Nanobody design against an alphaproteobacterial response regulatory domain

A tryptophan, the only one in the target, sits on a strand beside a helix rich in alanine and glycine. The target is a response regulatory domain-containing protein from Alphaproteobacteria, possibly just one domain of it, and the binder is a 112-residue nanobody. All structures and binding outcomes here were computed, and none was measured.

Target sequence: MNDLTQTRLLAGRAILVVEDQYVIAEELAQLLLQLGAQVIGPFARVDIDLAAQPRPDAALLDIHLRGRPVFALADRLRAEGVPLLFLTGYDASVLPPAYRDLPWLSKPVDARQLATALAGLLGAGEAG

Starting nanobody: EVQLVESGGGLVQAGGSLRLSCVASGITISNRFMAWYRQPPGNERDWVATIWGGRTKYADSVKGRFTVSRDNAKNTLYLQMNSLEPEDTATYYCWDINNNIWGQGTLVTVSS

The two are predicted to dock like this:
């Protein structure tokens, strides 16, 4: 009867993080670890050997990475059934049309926002 | 600008029911990550339910008693609360998770 272990909302889950801003990436990783997640990354670039990683249960993807666009990686992850959560410094209207219906969060992201969004995404298969 | 306005709170006896409404303006809720949170007196905000598209997830403490839904034509998010208990007493908040925008809350008091 220890509902306080609810702080381990993501226990047993592996979350991929792709974010090139060091402070934000570190902050996200710490929040995920506090929620009990295994963190894959954070990676600053999209050149990721996914076969060398544990399979992600979800991915946090910064839309505005310097260099290469994140969308080729996003397409690969979607094809494997990995839920995506995009991070953007702008409102949703700047997302490409193919991604406008996918979930996103505006940076800066706080702990409650992140926890609630990921809990929803990881539970989404129940209803749908 | 994005605005969320909750209503429907009030005093209800244990075992009773209430339906909360959250009317949104400045966004279209059909594609939004939306949630209900509650803040019991003197405590921190607790997650209640999340809705994304046609998908829902509930806190264990409210599963089977609470149902979140939305009416896209009215741009309104609902929380149907049944079998209310005194521990459900709280200010209930609607939350646009995408933009981190909260409503002002509506108070629910469940008397024993």
């Amino acid at each position: 009867m220890n509902d306080l272990t609810q702080t381990r909302l993501l226990a047993g889950r592996a979350i991929l993080v792709v974010e090139d801003q060091y402070v934000i990436a570190e902050e996200l990783a710490q929040l995920l670890l506090q929620l009990g997640a295994q963190v894959i990354g954070p990676f600053a670039r999209v050149d990721i050997d996914l076969a060398a990683q544990p399979r992600p249960d979800a991915a946090l993807l910064d839309i505005h990475l310097r260099g290469r666009p994140v969308f080729a990686l996003a397409d690969r992850l979607r094809a494997e059934g990995v839920p995506l959560l995009f991070l953007t410094g702008y409102d949703a209207s700047v997302l490409p049309p193919a991604y406008r219906d996918l979930p996103w969060l505006s940076k800066p992201v706080d702990a409650r926002q992140l926890a609630t969004a990921l809990a929803g995404l990881l539970g989404a298969g129940e209803a749908g | 600008e994005v605005q969320l306005v909750e209503s429907g709170g009030g005093l209800v006896q244990a075992g009773g029911s209430l339906r909360l409404s959250c009317v949104a303006s400045g966004i279209t809720i059909s594609n939004r990550f939306m949630a209900w949170y509650r803040q019991p007196p003197g405590n921190e905000r607790d997650w209640v339910a999340t809705i994304w598209g046609g998908r829902t997830k509930y806190a264990d403490s409210v599963k089977g008693r609470f149902t979140v839904s939305r009416d896209n034509a009215k741009n309104t998010l609902y929380l149907q609360m049944n079998s209310l208990e005194p521990e459900d007493t709280a200010t209930y908040y609607c939350w646009d998770i995408n933009n981190n925008i909260w409503g002002q809350g509506t108070l629910v008091t469940v008397s024993s």

Residues are numbered sequentially along each chain, not by an antibody scheme. Each variant was built on, and compared with, the template, meaning the best design up to that point. The first template was the starting nanobody, which had no reliable modelled placement on the target.

Variant 1. The swap was Asn100 to Gln in CDR3, where no contacts could yet be assigned. The variant was expected to be a weaker binder and was dropped. It too lacked a dependable pose, leaving no structural explanation.

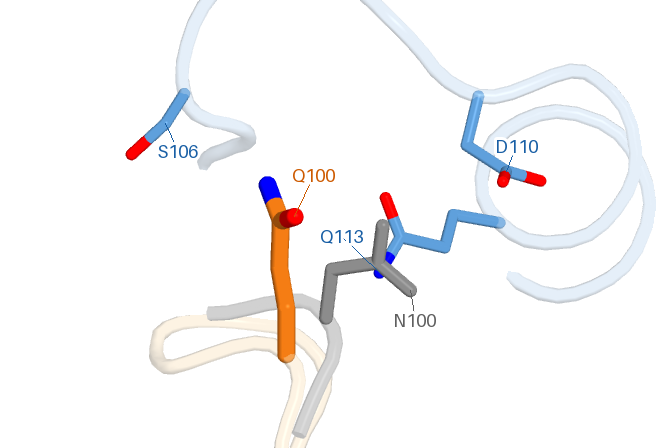
Asn100 to Gln near target Ser106, Asp110 and Gln113, with the old side chain gray, the new one orange and target residues blue. In every panel, a dashed line is a polar contact in that particular model; some don't hold up in repeat predictions, and the text doesn't count them.

Variant 2. Two CDR3 residues, also without assignable contacts, changed together: Asn98 to Ser and Asn99 to Arg. Predicted to be a stronger binder, this became the template. Ser98 lay against target Trp104 and hydrogen-bonded to its backbone, while pairing main chain to main chain with target Ser106. Arg99 also met Trp104 and formed a salt bridge with target Asp91. The pair probably anchored CDR3 along the strand, though their shares could not be separated.

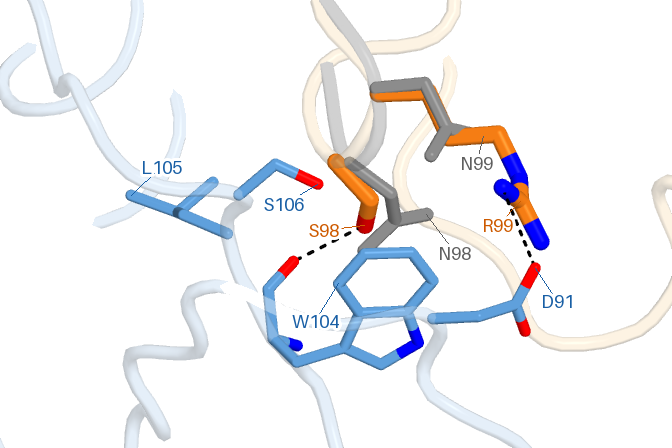
Asn98 to Ser and Asn99 to Arg, with target Asp91, Trp104 and Ser106.

Variant 3. Ser98 to Leu replaced the residue bonded to the backbones of target Trp104 and Ser106. A much weaker binder was expected, and serine stayed. The nanobody lost its defined placement. Leucine has no hydroxyl and probably needed more room than the close approach to the strand allowed.

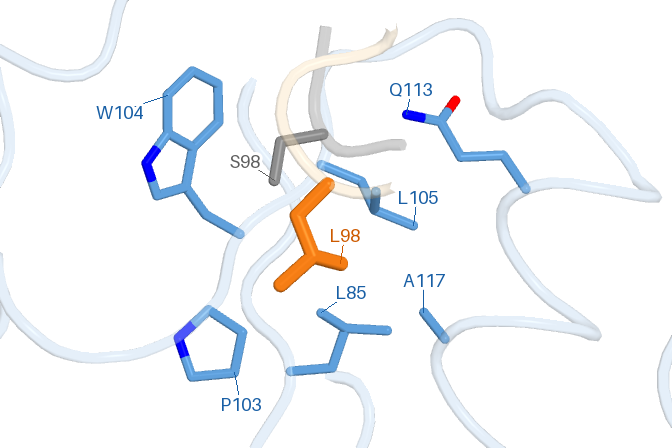
Ser98 to Leu, with target Pro103, Trp104 and Leu105.

Variant 4. Phe33 to Pro altered a CDR1 residue resting on target Pro103, Ala117 and Leu121. The variant was expected to be a weaker binder and was set aside. No trustworthy pose emerged. Proline likely fell short of this nonpolar patch between loop and helix, and may have strained the binder's backbone.

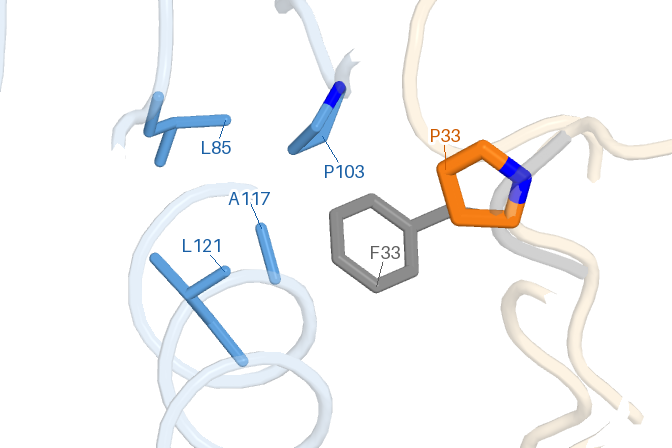
Phe33 to Pro, with target Pro103, Ala117 and Leu121.

Variant 5. In CDR2, Gly53 to Arg added a side chain where there had been no consistent target contact. The prediction was for a stronger binder, and the swap was kept. Arg53 hydrogen-bonded to the backbone of target Arg100 and lay against Asp101, which binder Trp52 now also reached. A long, positive side chain plausibly suited this loop's carbonyls and acidic residue.

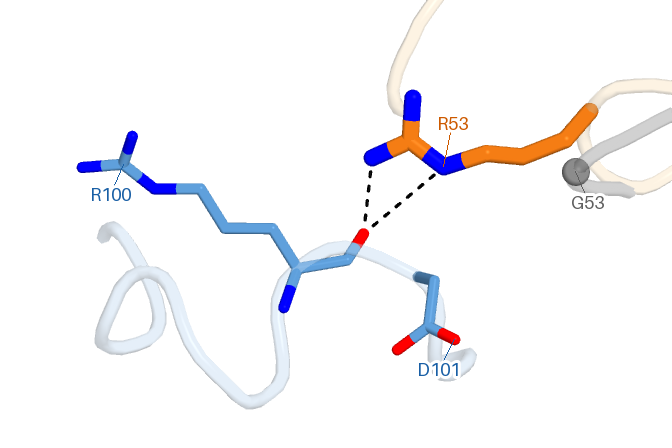
Gly53 to Arg beside target Arg100 and Asp101, with the old binder overlaid on the new pose.

Variant 6. Arg53 to Glu came with Asn100 to Tyr. The arginine had touched target Arg100 and Asp101, while the asparagine had hydrogen-bonded to target Asp110 and leaned on Gln113. This pair was expected to make a far weaker binder and was discarded. The pose became uncertain. Repulsion between Glu53 and Asp101, crowding by the tyrosine, or both could have been responsible.

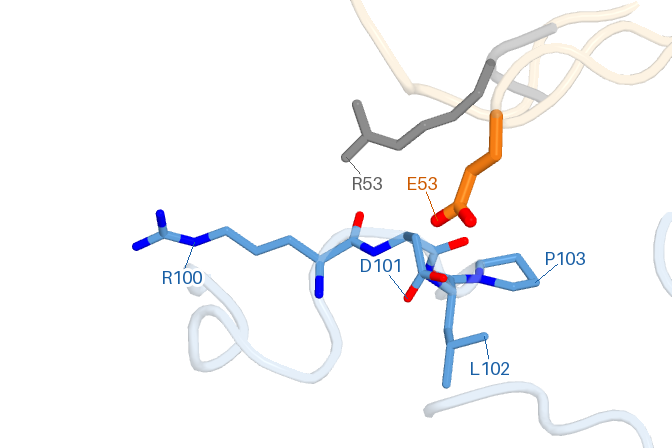
Arg53 to Glu near target Arg100 and Asp101, with the variant overlaid on the earlier pose.

Variant 7. Tyr58 to Trp enlarged a CDR2 residue that had no lasting contact with the target. The result, expected to be a much stronger binder, became the template. Trp58 only grazed target Glu126, but other binder residues engaged the helix: Tyr37 met Thr116, Trp47 met Ala119, and Thr50 hydrogen-bonded to the Thr116 backbone. The benefit was probably indirect, through better seating of this face of the nanobody.

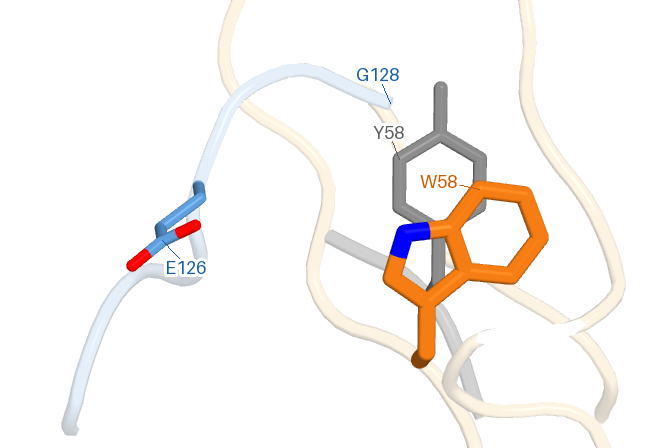
Tyr58 to Trp, with target Glu126 and Gly128.

Variant 8. Gly54 to Pro changed another CDR2 position with no regular target partner. Modelling pointed to a weaker binder, so glycine remained. Pro54 brushed target Ala127 and Gly128, while framework Asp46 lost touch with target Asn2. Proline may have restricted the turn, though these contacts explained little.

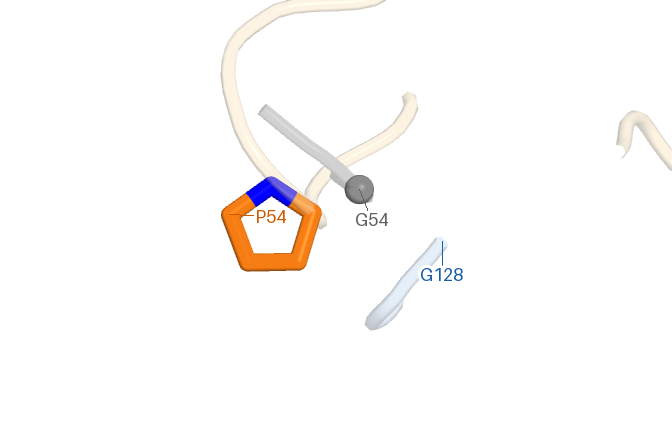
Gly54 to Pro beside target Gly128.

Variant 9. Arg99 to Val shortened a side chain whose contact in this template was target Trp104. The variant was expected to be a far weaker binder and went no further. It had no settled position on the target. Arginine can lie along an indole ring, and short, branched valine probably could not cover it in the same way.

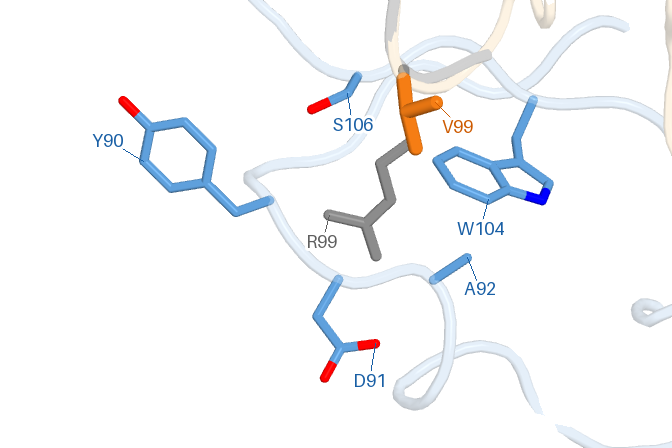
Arg99 to Val near target Asp91 and Trp104, with the variant overlaid on the earlier pose.

Variant 10. Trp52 to Tyr was combined with Arg53 to Tyr. Trp52 had covered target Asp101, Leu102 and Pro103, and Arg53 had touched Asp101. A much weaker binder was predicted, and neither swap was kept. The nanobody shifted: Tyr52 met target Pro83, while Tyr53 contacted Arg78, Gly81, Val82, Pro83 and Leu102 and bonded to the Val82 backbone. Binder Tyr37 lost its hold on target Thr116. The new contacts apparently did not repay the disturbance at the helix.

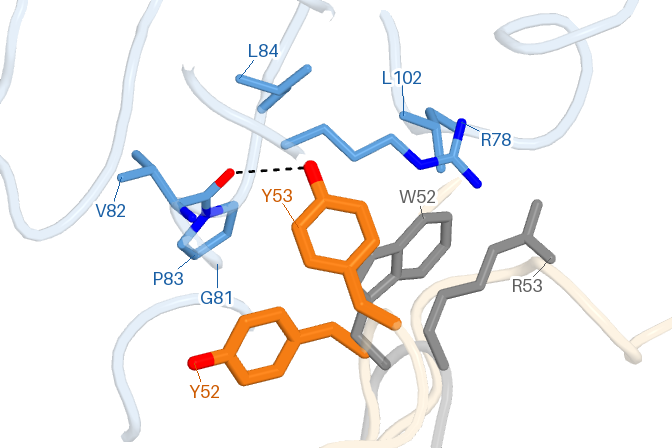
Trp52 to Tyr and Arg53 to Tyr near target Arg78, Val82, Pro83 and Leu102, with the old binder overlaid on the new pose.

Variant 11. The swaps were Gly54 to Leu, at a position clear of the target, and Ile97 to Val in CDR3. Ile97 had rested on target Gln113 and Thr116, with a backbone hydrogen bond to Gln113. Expected to be a weaker binder, the variant was dropped. Val97 kept those contacts and Leu54 found no steady partner. Binder Phe33 reached target Gly120, but Thr50 lost its bond to Thr116. Either a looser fit at 97 or an altered CDR2 turn could have been the cause.

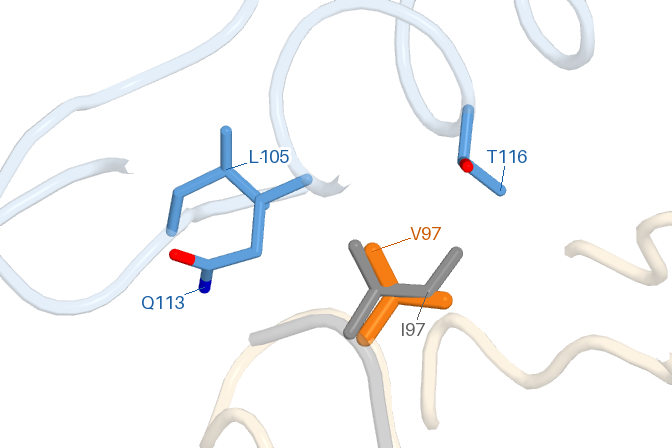
Ile97 to Val, with target Leu105, Gln113 and Thr116.

Variant 12. Arg55 to Pro and Lys57 to Val removed two positive charges from CDR2. Arg55 had skimmed target Ala124 and Gly125, and Lys57 had lightly touched Ala119, Gly120, Leu122 and Gly123. This was expected to be a stronger binder, and both swaps entered the template. Val57 settled against Gly120 and Gly123, while Pro55 made no consistent contact. A compact nonpolar group may have suited the flat helix surface, although proline could also have helped by shaping the loop.

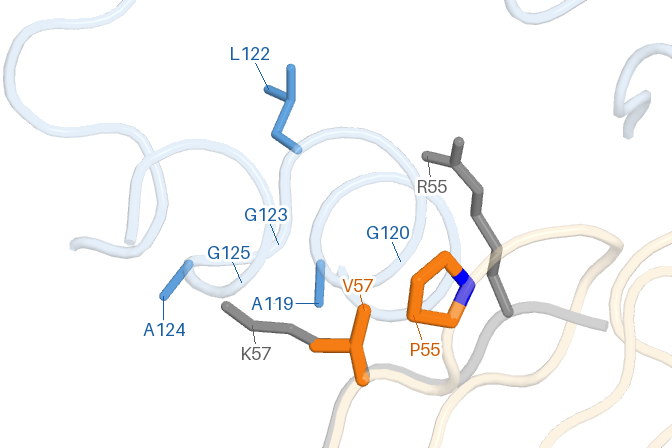
Arg55 to Pro and Lys57 to Val, with target Gly120, Gly123, Ala124 and Gly125.

Variant 13. Val57 to Gly was paired with Asn100 to His. The valine had covered target Gly120 and Gly123, and the asparagine had engaged Asp110 and Gln113. The expectation was a weaker binder, so the template stood. His100 preserved the asparagine's contacts, but Gly57 made none, and binder Thr50 again lost its bond to Thr116. Binder Thr56 reached Gly120, apparently without compensating. Losing the valine seemed the likelier cause, but was not tested alone.

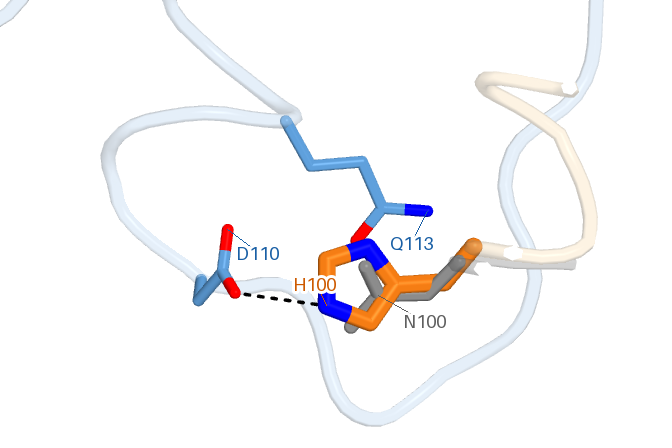
Asn100 to His, with target Asp110 and Gln113.

Variant 14. Ala59 to Thr changed a CDR2 residue with no steady partner, and Ser98 to Tyr changed the one bonded to target Trp104 and Ser106. Together they were expected to give a far weaker binder and were rejected. Thr59 hydrogen-bonded to target Asn2. Tyr98 touched Pro103 and Trp104 but lost both bonds to the strand, and binder Tyr37 and Trp47 lost packing against the helix. As with leucine, bulk at 98 was the probable problem.

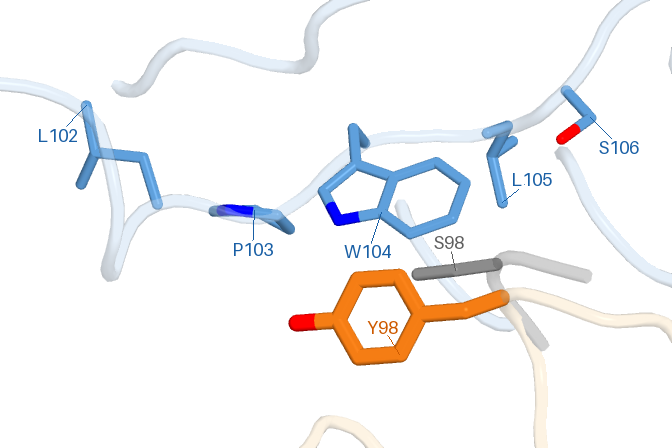
Ser98 to Tyr, with target Pro103, Trp104 and Ser106.

Variant 15. Phe33 to Arg replaced the ring lying on target Pro103 and Ala117. The variant was predicted to be a much weaker binder, and phenylalanine stayed. No pose could be assigned with confidence. Burying a charge in this nonpolar patch was probably costly.

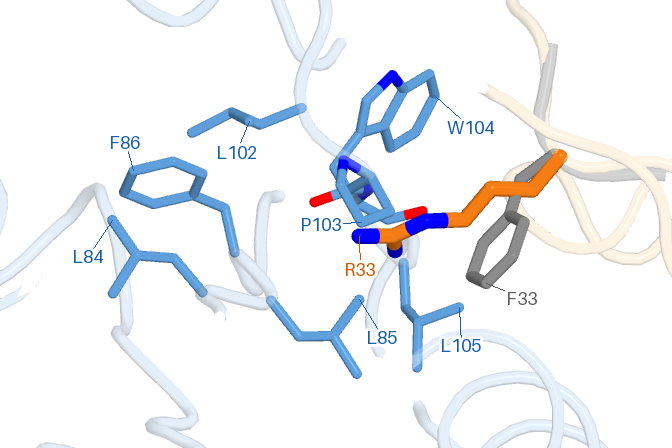
Phe33 to Arg near target Leu85, Pro103 and Leu105, with the variant overlaid on the earlier pose.

Variant 16. Thr50 to Tyr altered the CDR2 residue that bonded to the target Thr116 backbone and touched Gly120. A far weaker binder was expected, and the swap was discarded. Tyr50 still met Gly120, but the bond disappeared, and binder Tyr37, Trp47 and Val57 all lost helix contacts. The large ring likely propped the two surfaces apart.

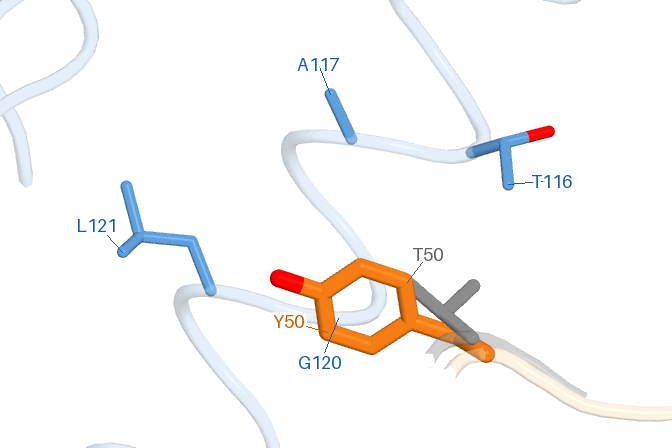
Thr50 to Tyr, with target Thr116, Ala117 and Gly120.

Variant 17. Ile97 to Thr put a polar side chain at the position facing target Gln113 and Thr116. This variant was expected to be a much weaker binder and was not kept. Thr97 retained both partners and the backbone bond, though binder Tyr37 lost packing on Thr116 and CDR1 gained contacts with target Trp104 and Leu121. Those changes hardly explained so large a drop. Considered alongside valine, it suggested that isoleucine's nonpolar bulk mattered.

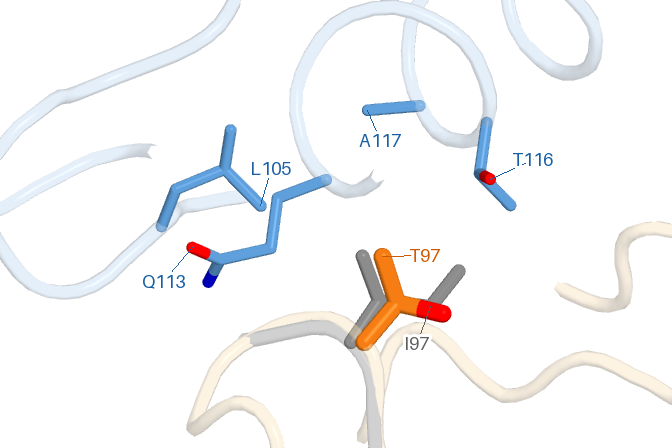
Ile97 to Thr, with target Leu105, Gln113, Thr116 and Ala117.

Variant 18. Phe33 to Met came with Gly54 to Glu. The phenylalanine had touched target Pro103 and Ala117, and the glycine had no regular contact. Expected to be a stronger binder, the variant became the template. Met33 kept both partners and added Gly120 and Leu121, while Glu54 stayed clear. Binder Arg32 bonded to the backbones of target Arg100 and Leu102, and Trp47 traded Ala119 for Asn2. Binder Arg53 lost contact with Asp101, and Val57 with Gly120. Flexible methionine may have fitted the patch better, but its effect was not isolated.

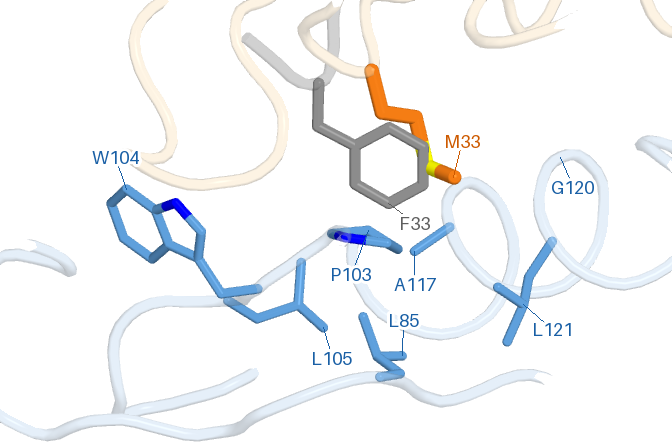
Phe33 to Met, with target Pro103, Ala117, Gly120 and Leu121.

Variant 18 was the best design overall, with a confidently modelled interface, and was expected to be a far stronger binder than the start. It carried Met33, Arg53, Glu54, Pro55, Val57, Trp58, Ser98 and Arg99.

Final nanobody: EVQLVESGGGLVQAGGSLRLSCVASGITISNRMMAWYRQPPGNERDWVATIWREPTVWADSVKGRFTVSRDNAKNTLYLQMNSLEPEDTATYYCWDISRNIWGQGTLVTVSS

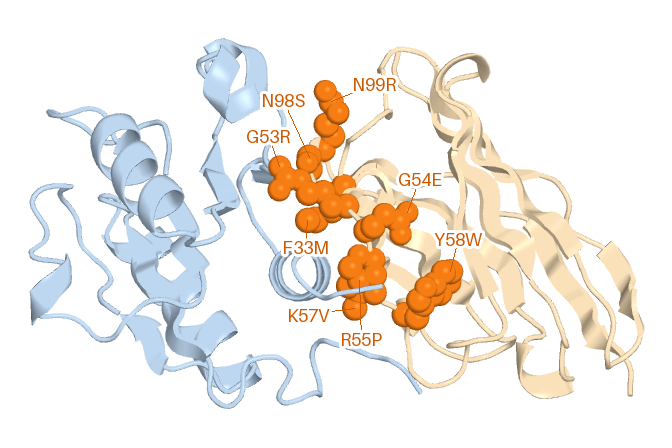
The final complex, with the target pale blue, the binder pale orange and side chains that differ from the start as orange spheres.

The predictions favored a binder spanning the target's Trp104 strand and the neighboring helix. At the strand, they favored small, hydrogen-bonding Ser98 and long Arg99, with the binder's Asn100 nearby against target Gln113. The patch around target Pro103, Ala117 and Leu121 suited a sizeable nonpolar residue at binder position 33, with Trp52 alongside. Along the helix, the preferred binder residues were Ile97 against Gln113 and Thr116, small Thr50 bonded to the Thr116 backbone, and compact Val57 near Gly123. Binder Tyr37 and Trp95 also covered this helix, Arg32 bonded to the loop before the strand, and Trp47 met the target's N-terminus. Arg53 and Trp58 each improved predicted binding, although neither held a steady contact in the final model.

The predictions disfavored bulk at binder positions 50 and 98, proline or arginine at 33, proline at 54, valine at 99 and threonine at 97. Acid at 53 and tyrosines at 52 and 53 also fared poorly, though only in paired swaps. New contacts generally did not help when they came at the cost of the hydrogen bonds to the strand or the close fit around target Thr116.